The target was DinB, a putative damage-inducible protein from Bacillaceae. The site was a helical surface offering both hydrocarbon and charged side chains, and the binder was a 125-residue nanobody, numbered here sequentially along its chain. All structures and effects on binding came from a predictive model, and none was measured at the bench.

Target sequence: MKQSAIGLVEYHCWATKKILSYLQVLPRNVLTLPINNVFPNIESVLVHMLAVDELWLERMKGNEQSEIEEKYGWPVKQFILAYDRFLEDLRNFVSHAGDVNAVVSYMNGKGEKGTNTILEIIYHIVNQGAYHRGNISVMLHQAGYDSIATDYIHFLKENE

Starting nanobody: QVQLQESGGGLVQAGGSLRLSCAASGRTSDIMTMGWFRQAPGKEREFVATILLILNRTYYTDSVKGRFTISRDNAKNTVYLQMNSLKPDDTAVYYCAASEWAILDVEDEDYYKYWGQGTQVTVSS

The site centred on the target's helical stretches from Thr16 to Val25 and from Lys77 to Glu88, with Glu158 and Asn159 near the C terminus. At the start, the nanobody's CDR3 spanned both stretches, CDR2 lay near Ser21 and Val25, and CDR1 reached Glu10, Lys18, Arg91 and Asn159. Each round mutated the best design so far, called the parent.

## Round 1

R27E+L52I+A102V was predicted to bind more weakly than the starting design. The model could not place it reliably, so only the parent's contacts offered clues. Binder Arg27 had formed a salt bridge with target Glu10, which glutamate would repel, while Leu52 only grazed target Val25. Ala102 had rested against target Ser21, its backbone hydrogen bonding to Ser21 and Gln24, and a branched valine may have crowded that close approach.

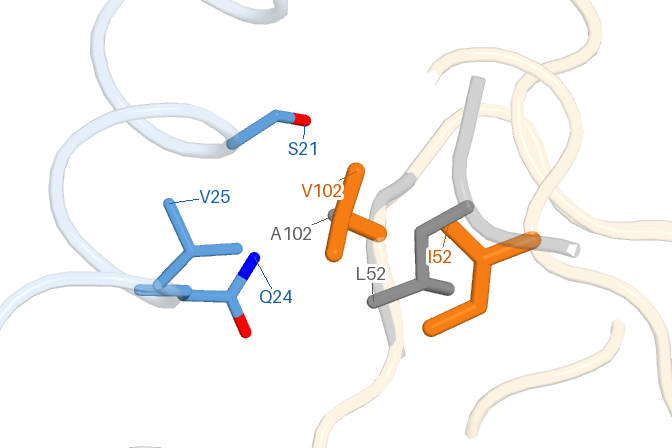
A102V and L52I near target Ser21, Gln24 and Val25, with old side chains in gray, new ones in orange and target residues in blue. Here and below, any dashes link polar atoms that lie close in one sampled model; the discussion ignores those that don't recur across predictions.

## Round 2

The calculation disfavored M32E+D108W, and no dependable binding arrangement emerged. Binder Met32 had lain against target Lys18, and Asp108 had paired with target Lys77. Glutamate might have complemented Lys18, but charges are costly to bury. Tryptophan replaced an ion pair with a large, rigid ring. Either mutation could have been responsible.

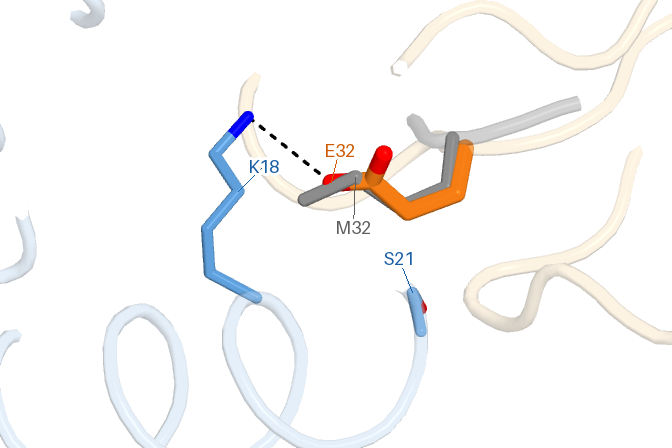
M32E beside target Lys18 and Ser21.

## Round 3

With I54L+E100Y+W101Q, the modelled interface deteriorated, and the binder's position became uncertain. Its Trp101 had nestled among target Lys17, Leu20, Ile80, Asp84 and Leu87, hydrogen bonding to Asp84. Glutamine could still donate a hydrogen bond but lacked the broad nonpolar face. Tyrosine also removed Glu100's salt bridge to target Lys17, and leucine reshaped Ile54, which had touched target Ser21, Tyr22 and Ile148.

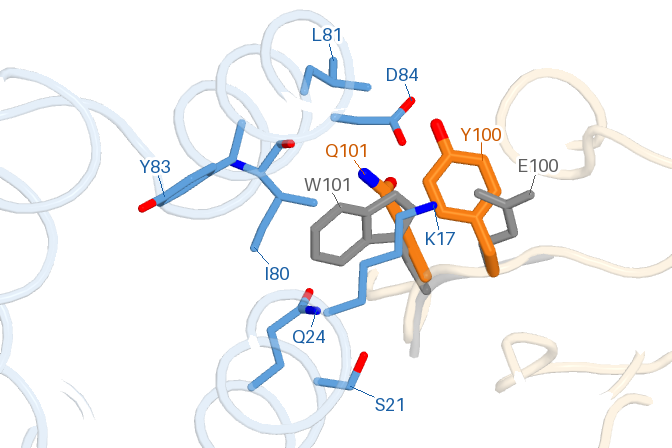
W101Q and E100Y laid onto the parent's pose, with target residues including Lys17, Ile80 and Asp84.

## Round 4

A102L+D105N brought a predicted loss, with no trustworthy complex to inspect. Binder Asp105 had no lasting target contact in the parent, although neutralizing it could have mattered indirectly. The more obvious suspect was position 102, where a larger side chain might have pushed the backbone away from target Ser21 and Gln24.

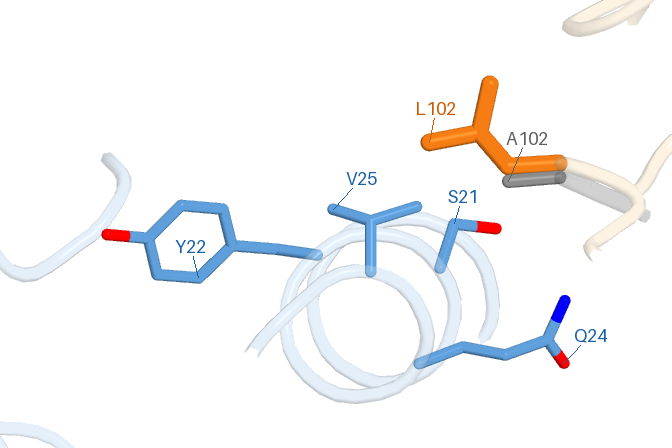
A102L beside target Ser21, Tyr22, Gln24 and Val25.

## Round 5

By the model, M32W+E100Q+A102Q was less likely to bind, and it found no settled position. Tryptophan added bulk where binder Met32 had met target Lys18. Gln100 removed a possible repulsion from target Asp84 but also the salt bridge to Lys17. Position 102 was enlarged again, now with a polar group, which suggested that size might matter there regardless of polarity.

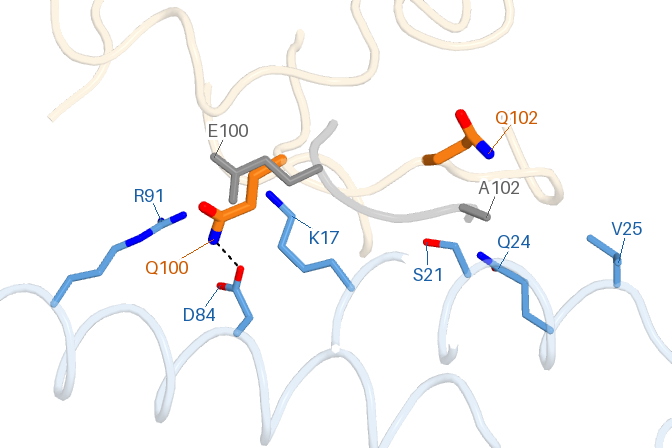
E100Q and A102Q with target residues including Lys17, Ser21, Gln24 and Asp84.

## Round 6

Weaker binding was predicted for D30Y+I54T+R57K, whose placement was unreliable. Binder Asp30 had sat between an attraction to target Arg91 and a repulsion from Glu10, and tyrosine gave up both. Threonine offered less hydrocarbon than Ile54 for the patch around target Tyr22. Lysine kept Arg57's charge but may not have reproduced its hydrogen bond to the target's Val25 backbone.

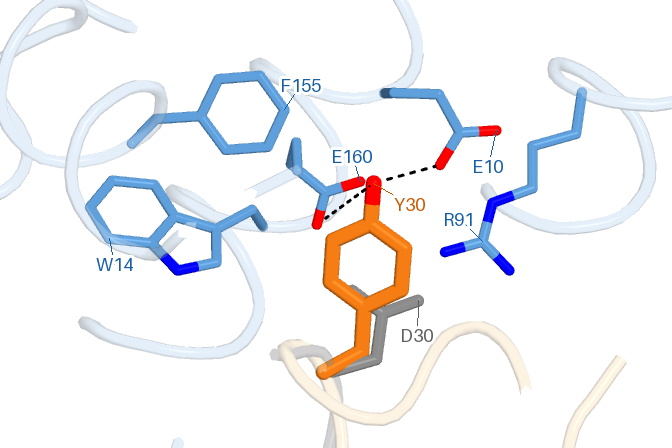
D30Y with target residues including Glu10, Trp14 and Arg91.

## Round 7

M32Q+R57N+D108M+Y111L produced a large predicted gain and became the parent. Binder Asp108 and Tyr111 had both engaged target Lys77, through a salt bridge and a hydrogen bond respectively. Their replacements lay against target Leu81, with Leu111 also touching Asp84. Covering an exposed leucine with nonpolar side chains may have been worth more than those polar links, for which water competes.

Binder Gln32 left target Lys18 and hydrogen bonded to Ser21 and the Lys17 backbone, while Asn57 gave up the bond to Val25. In CDR1, Ser29 shifted from target Asn159 to Glu158, and Arg27 and Asp30 no longer engaged Arg91. With so much changing together, no single mutation could be credited.

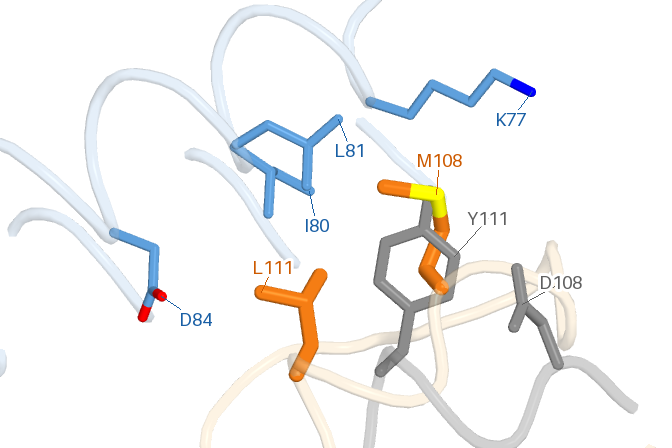
Y111L and D108M beside target Lys77, Ile80, Leu81 and Asp84.

## Round 8

The modelled interface deteriorated sharply with D30S+A102F+L111Q, leaving no credible pose. Serine removed binder Asp30's charge from beside target Glu158, which seemed harmless in principle. Phenylalanine, however, put a ring where Ala102 fitted closely against target Ser21, and glutamine made Leu111's contact with target Leu81 polar. Either was a plausible cause.

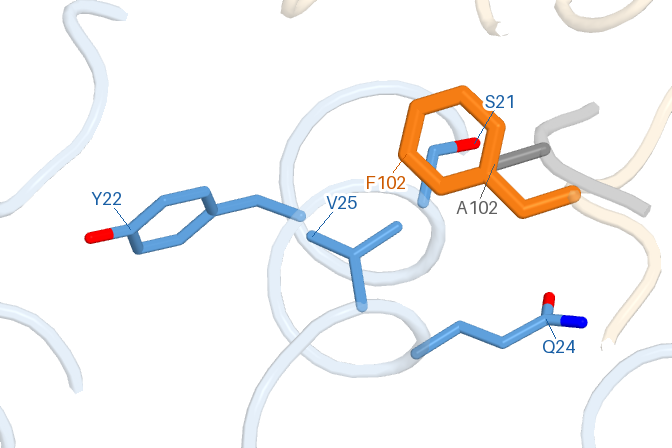
A102F beside target Ser21, Tyr22, Gln24 and Val25.

## Round 9

R27L+S29D+L111F was strongly disfavored by the calculation, which could not dock it convincingly. Leucine could not keep binder Arg27's side-chain hydrogen bonding, and that residue had bonded to target Asn159. Aspartate brought a negative charge to where Ser29 had touched target Glu158. Phenylalanine kept position 111 nonpolar, but its flat ring may have fitted target Leu81 and Asp84 poorly.

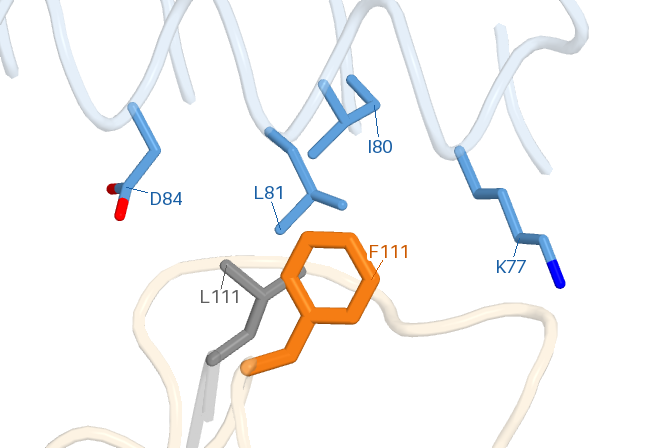
L111F beside target Lys77, Ile80, Leu81 and Asp84.

## Round 10

For L52N+W101F+E107D, the model predicted much weaker binding and no clear arrangement. Binder Leu52 had only brushed target Val25, and Glu107 had no persistent partner, so attention fell on Trp101, whose contacts now included target Tyr83. Phenylalanine preserved aromatic character but was smaller and lacked the ring NH that could bond to target Asp84.

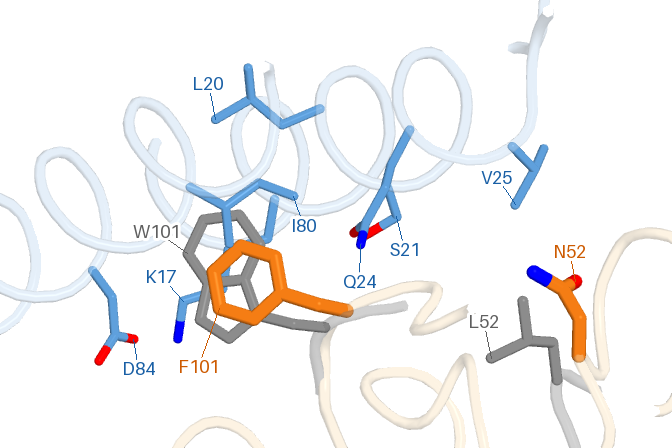
W101F and L52N with target residues including Lys17, Leu20, Val25, Ile80 and Asp84.

## Round 11

A large predicted loss followed L111I+K113P, and the complex was left poorly defined. Isoleucine branches closer to the backbone than leucine, which could have spoiled binder Leu111's fit against target Leu81. Proline removed Lys113's salt bridge to target Asp84 and may also have distorted the base of CDR3.

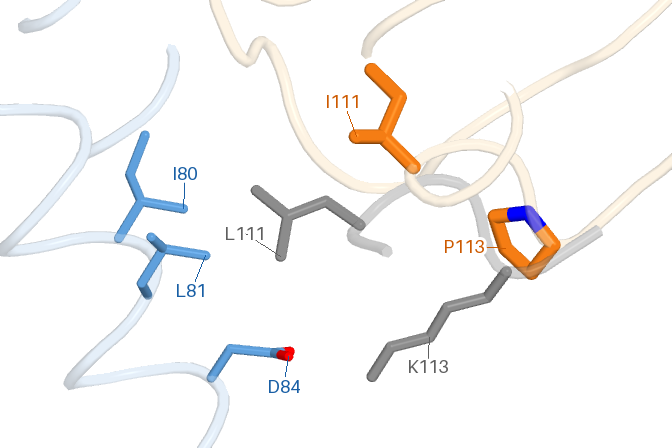
L111I and K113P beside target Ile80, Leu81 and Asp84.

## Round 12

W101M+K113N was far less likely to bind, by the model, and had no reliable pose. Both original binder residues had engaged target Asp84, Trp101 by a hydrogen bond and Lys113 by a salt bridge. Asparagine lacked the charge, and flexible methionine probably could not fill the indole's place among target Leu20, Ile80, Tyr83 and Leu87.

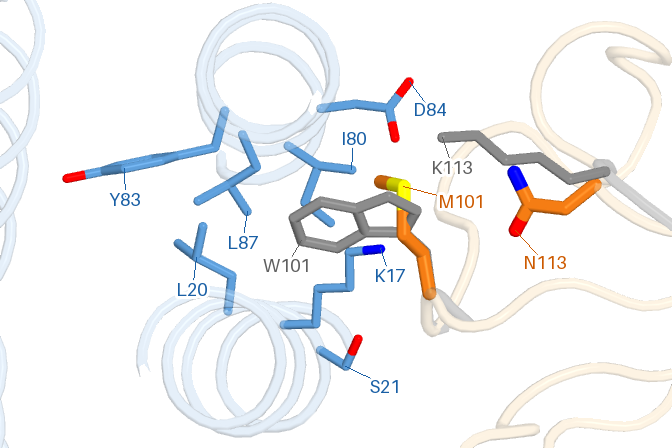
W101M and K113N laid onto the parent's pose, with target residues including Leu20, Ile80, Tyr83, Asp84 and Leu87.

## Round 13

T28V+D30S+L55G was predicted to bind more tightly and was carried forward. Binder Ser30 lightly touched target Trp14 and removed Asp30's like charge near Glu158, a plausible source of the gain. Position 28 had no stable contact before or after, and Gly55 gave up Leu55's contact with target Val25, which was apparently dispensable. The presence of D30S here also suggested that its companions had caused the loss in round 8.

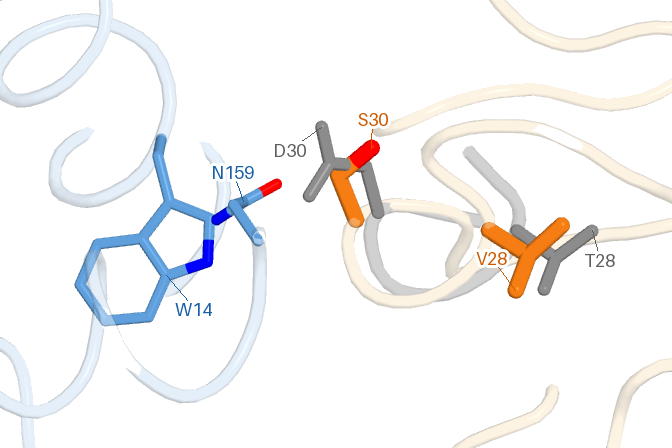
D30S and T28V near target Trp14 and Asn159.

## Round 14

The modelled interface improved with L104V+D110S, which became the parent. Binder Val104 lay against target Gln24 as leucine had, and Ser110 just reached target Leu81, where aspartate had made no steady contact. Elsewhere, Ala102 gained contact with Gln24, Arg27 hydrogen bonded to Asn159, and Gln32 traded its hydrogen bonds for simple contact with Ser21. A smaller side chain and one less negative charge may have let CDR3 settle closer, though the contacts did not establish this.

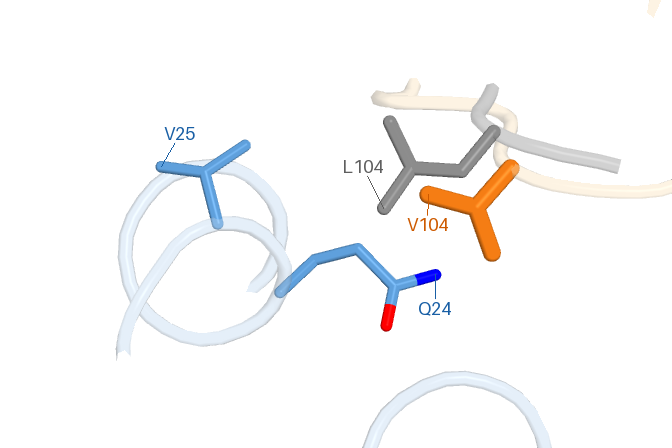
L104V beside target Gln24 and Val25.

## Round 15

T33S+L53S left predicted binding essentially unchanged, and the parent was kept. Neither binder position held a steady target contact before or after, consistent with their tolerating smaller side chains. Neighbouring Ile54 picked up a contact with target Val25, to no evident benefit.

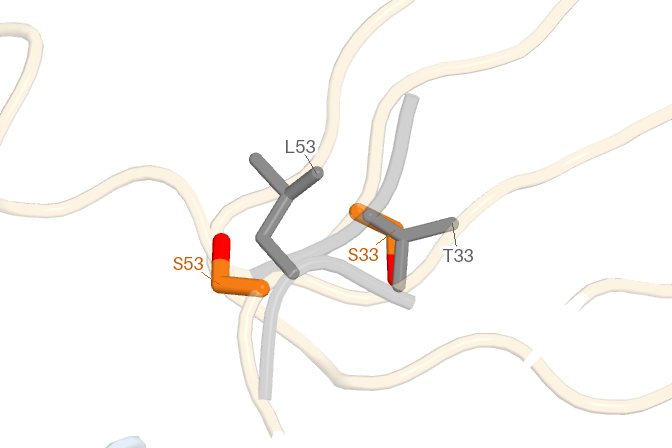
T33S and L53S, with no target residue close enough to be drawn.

## Round 16

The calculation heavily disfavored R27D+S29G+E100V and gave it no dependable placement. Aspartate reversed the charge of binder Arg27, which had bonded to target Asn159, next to acidic Glu158. Glycine removed the Ser29 side chain that lay by Glu158 and could have loosened CDR1. Valine abolished Glu100's salt bridge with target Lys17, as the mutations there in rounds 3 and 5 had.

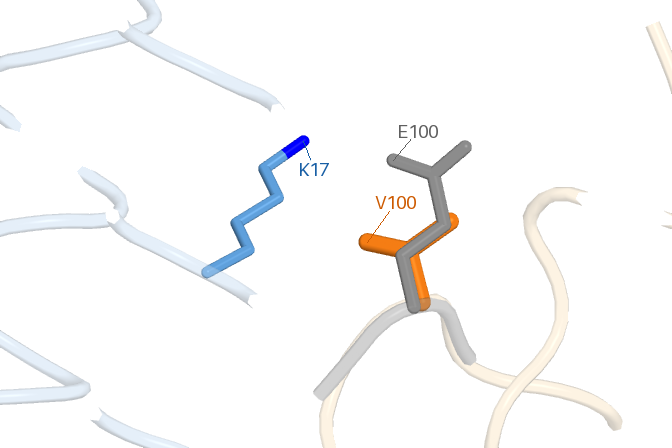
E100V beside target Lys17.

## Round 17

With T33S+L53W+N56G+V106T, the model saw no appreciable difference, so the parent stayed. None of these binder positions engaged the target consistently in either design. Position 53 had now accepted both serine and tryptophan, as expected of a side chain lying outside the interface.

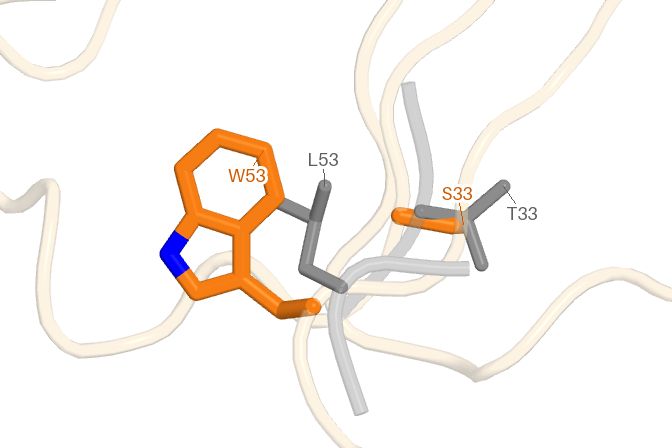
T33S and L53W, with no target residue near enough to be shown.

## The final design

The best design was the round 14 variant, carrying T28V+D30S+M32Q+L55G+R57N+L104V+D108M+D110S+Y111L. It was predicted to bind far more tightly than the start, although the model was only moderately confident of its interface.

Final nanobody: QVQLQESGGGLVQAGGSLRLSCAASGRVSSIQTMGWFRQAPGKEREFVATILLIGNNTYYTDSVKGRFTISRDNAKNTVYLQMNSLKPDDTAVYYCAASEWAIVDVEMESLYKYWGQGTQVTVSS

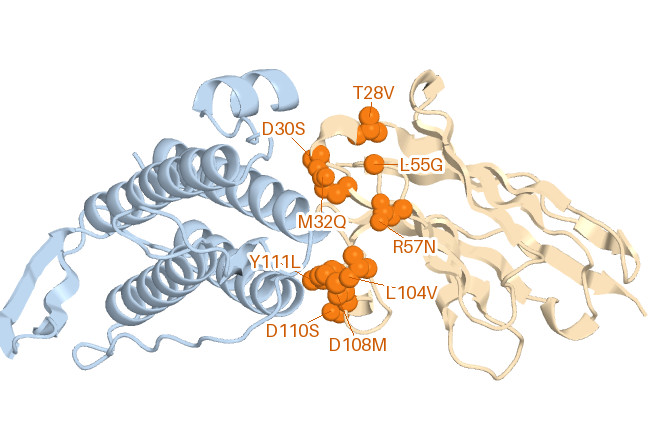
The whole final complex, with the target in pale blue, the binder in pale orange and side chains that differ from the start as orange spheres.

## What the target wanted

The predictions favored an interface carried mainly by CDR3. Binder Trp101 supplied a large aromatic surface against target Lys17, Leu20, Ile80, Tyr83 and Leu87, with a hydrogen bond to Asp84. Beside it, Glu100 supplied a negative charge for target Lys17, and small Ala102 let the backbone bond to Ser21 and Gln24. Aliphatic side chains completed the surface, with Val104 on target Gln24, Met108 finally on Lys77 and Ile80, and Leu111 on Leu81 and Asp84. The binder's Asp105 and Glu107 ended up paired with target Lys77.

In CDR1, the calculation favored Arg27 bonding to target Asn159, Gln32 against Ser21, and neutral serines at 29 and 30, near acidic Glu158. The CDR2 contacts of Leu55 and Arg57 appeared expendable, and changes at 33, 53, 56 and 106 made little difference.

The predictions argued against enlarging Ala102, replacing Trp101, neutralizing Glu100, altering Leu111 or Lys113, and removing Arg27 or adding acid near target Glu158. Because every mutation was tested in combination, these remained inferences, best supported at positions 100 to 102, where varied replacements repeatedly accompanied predicted losses.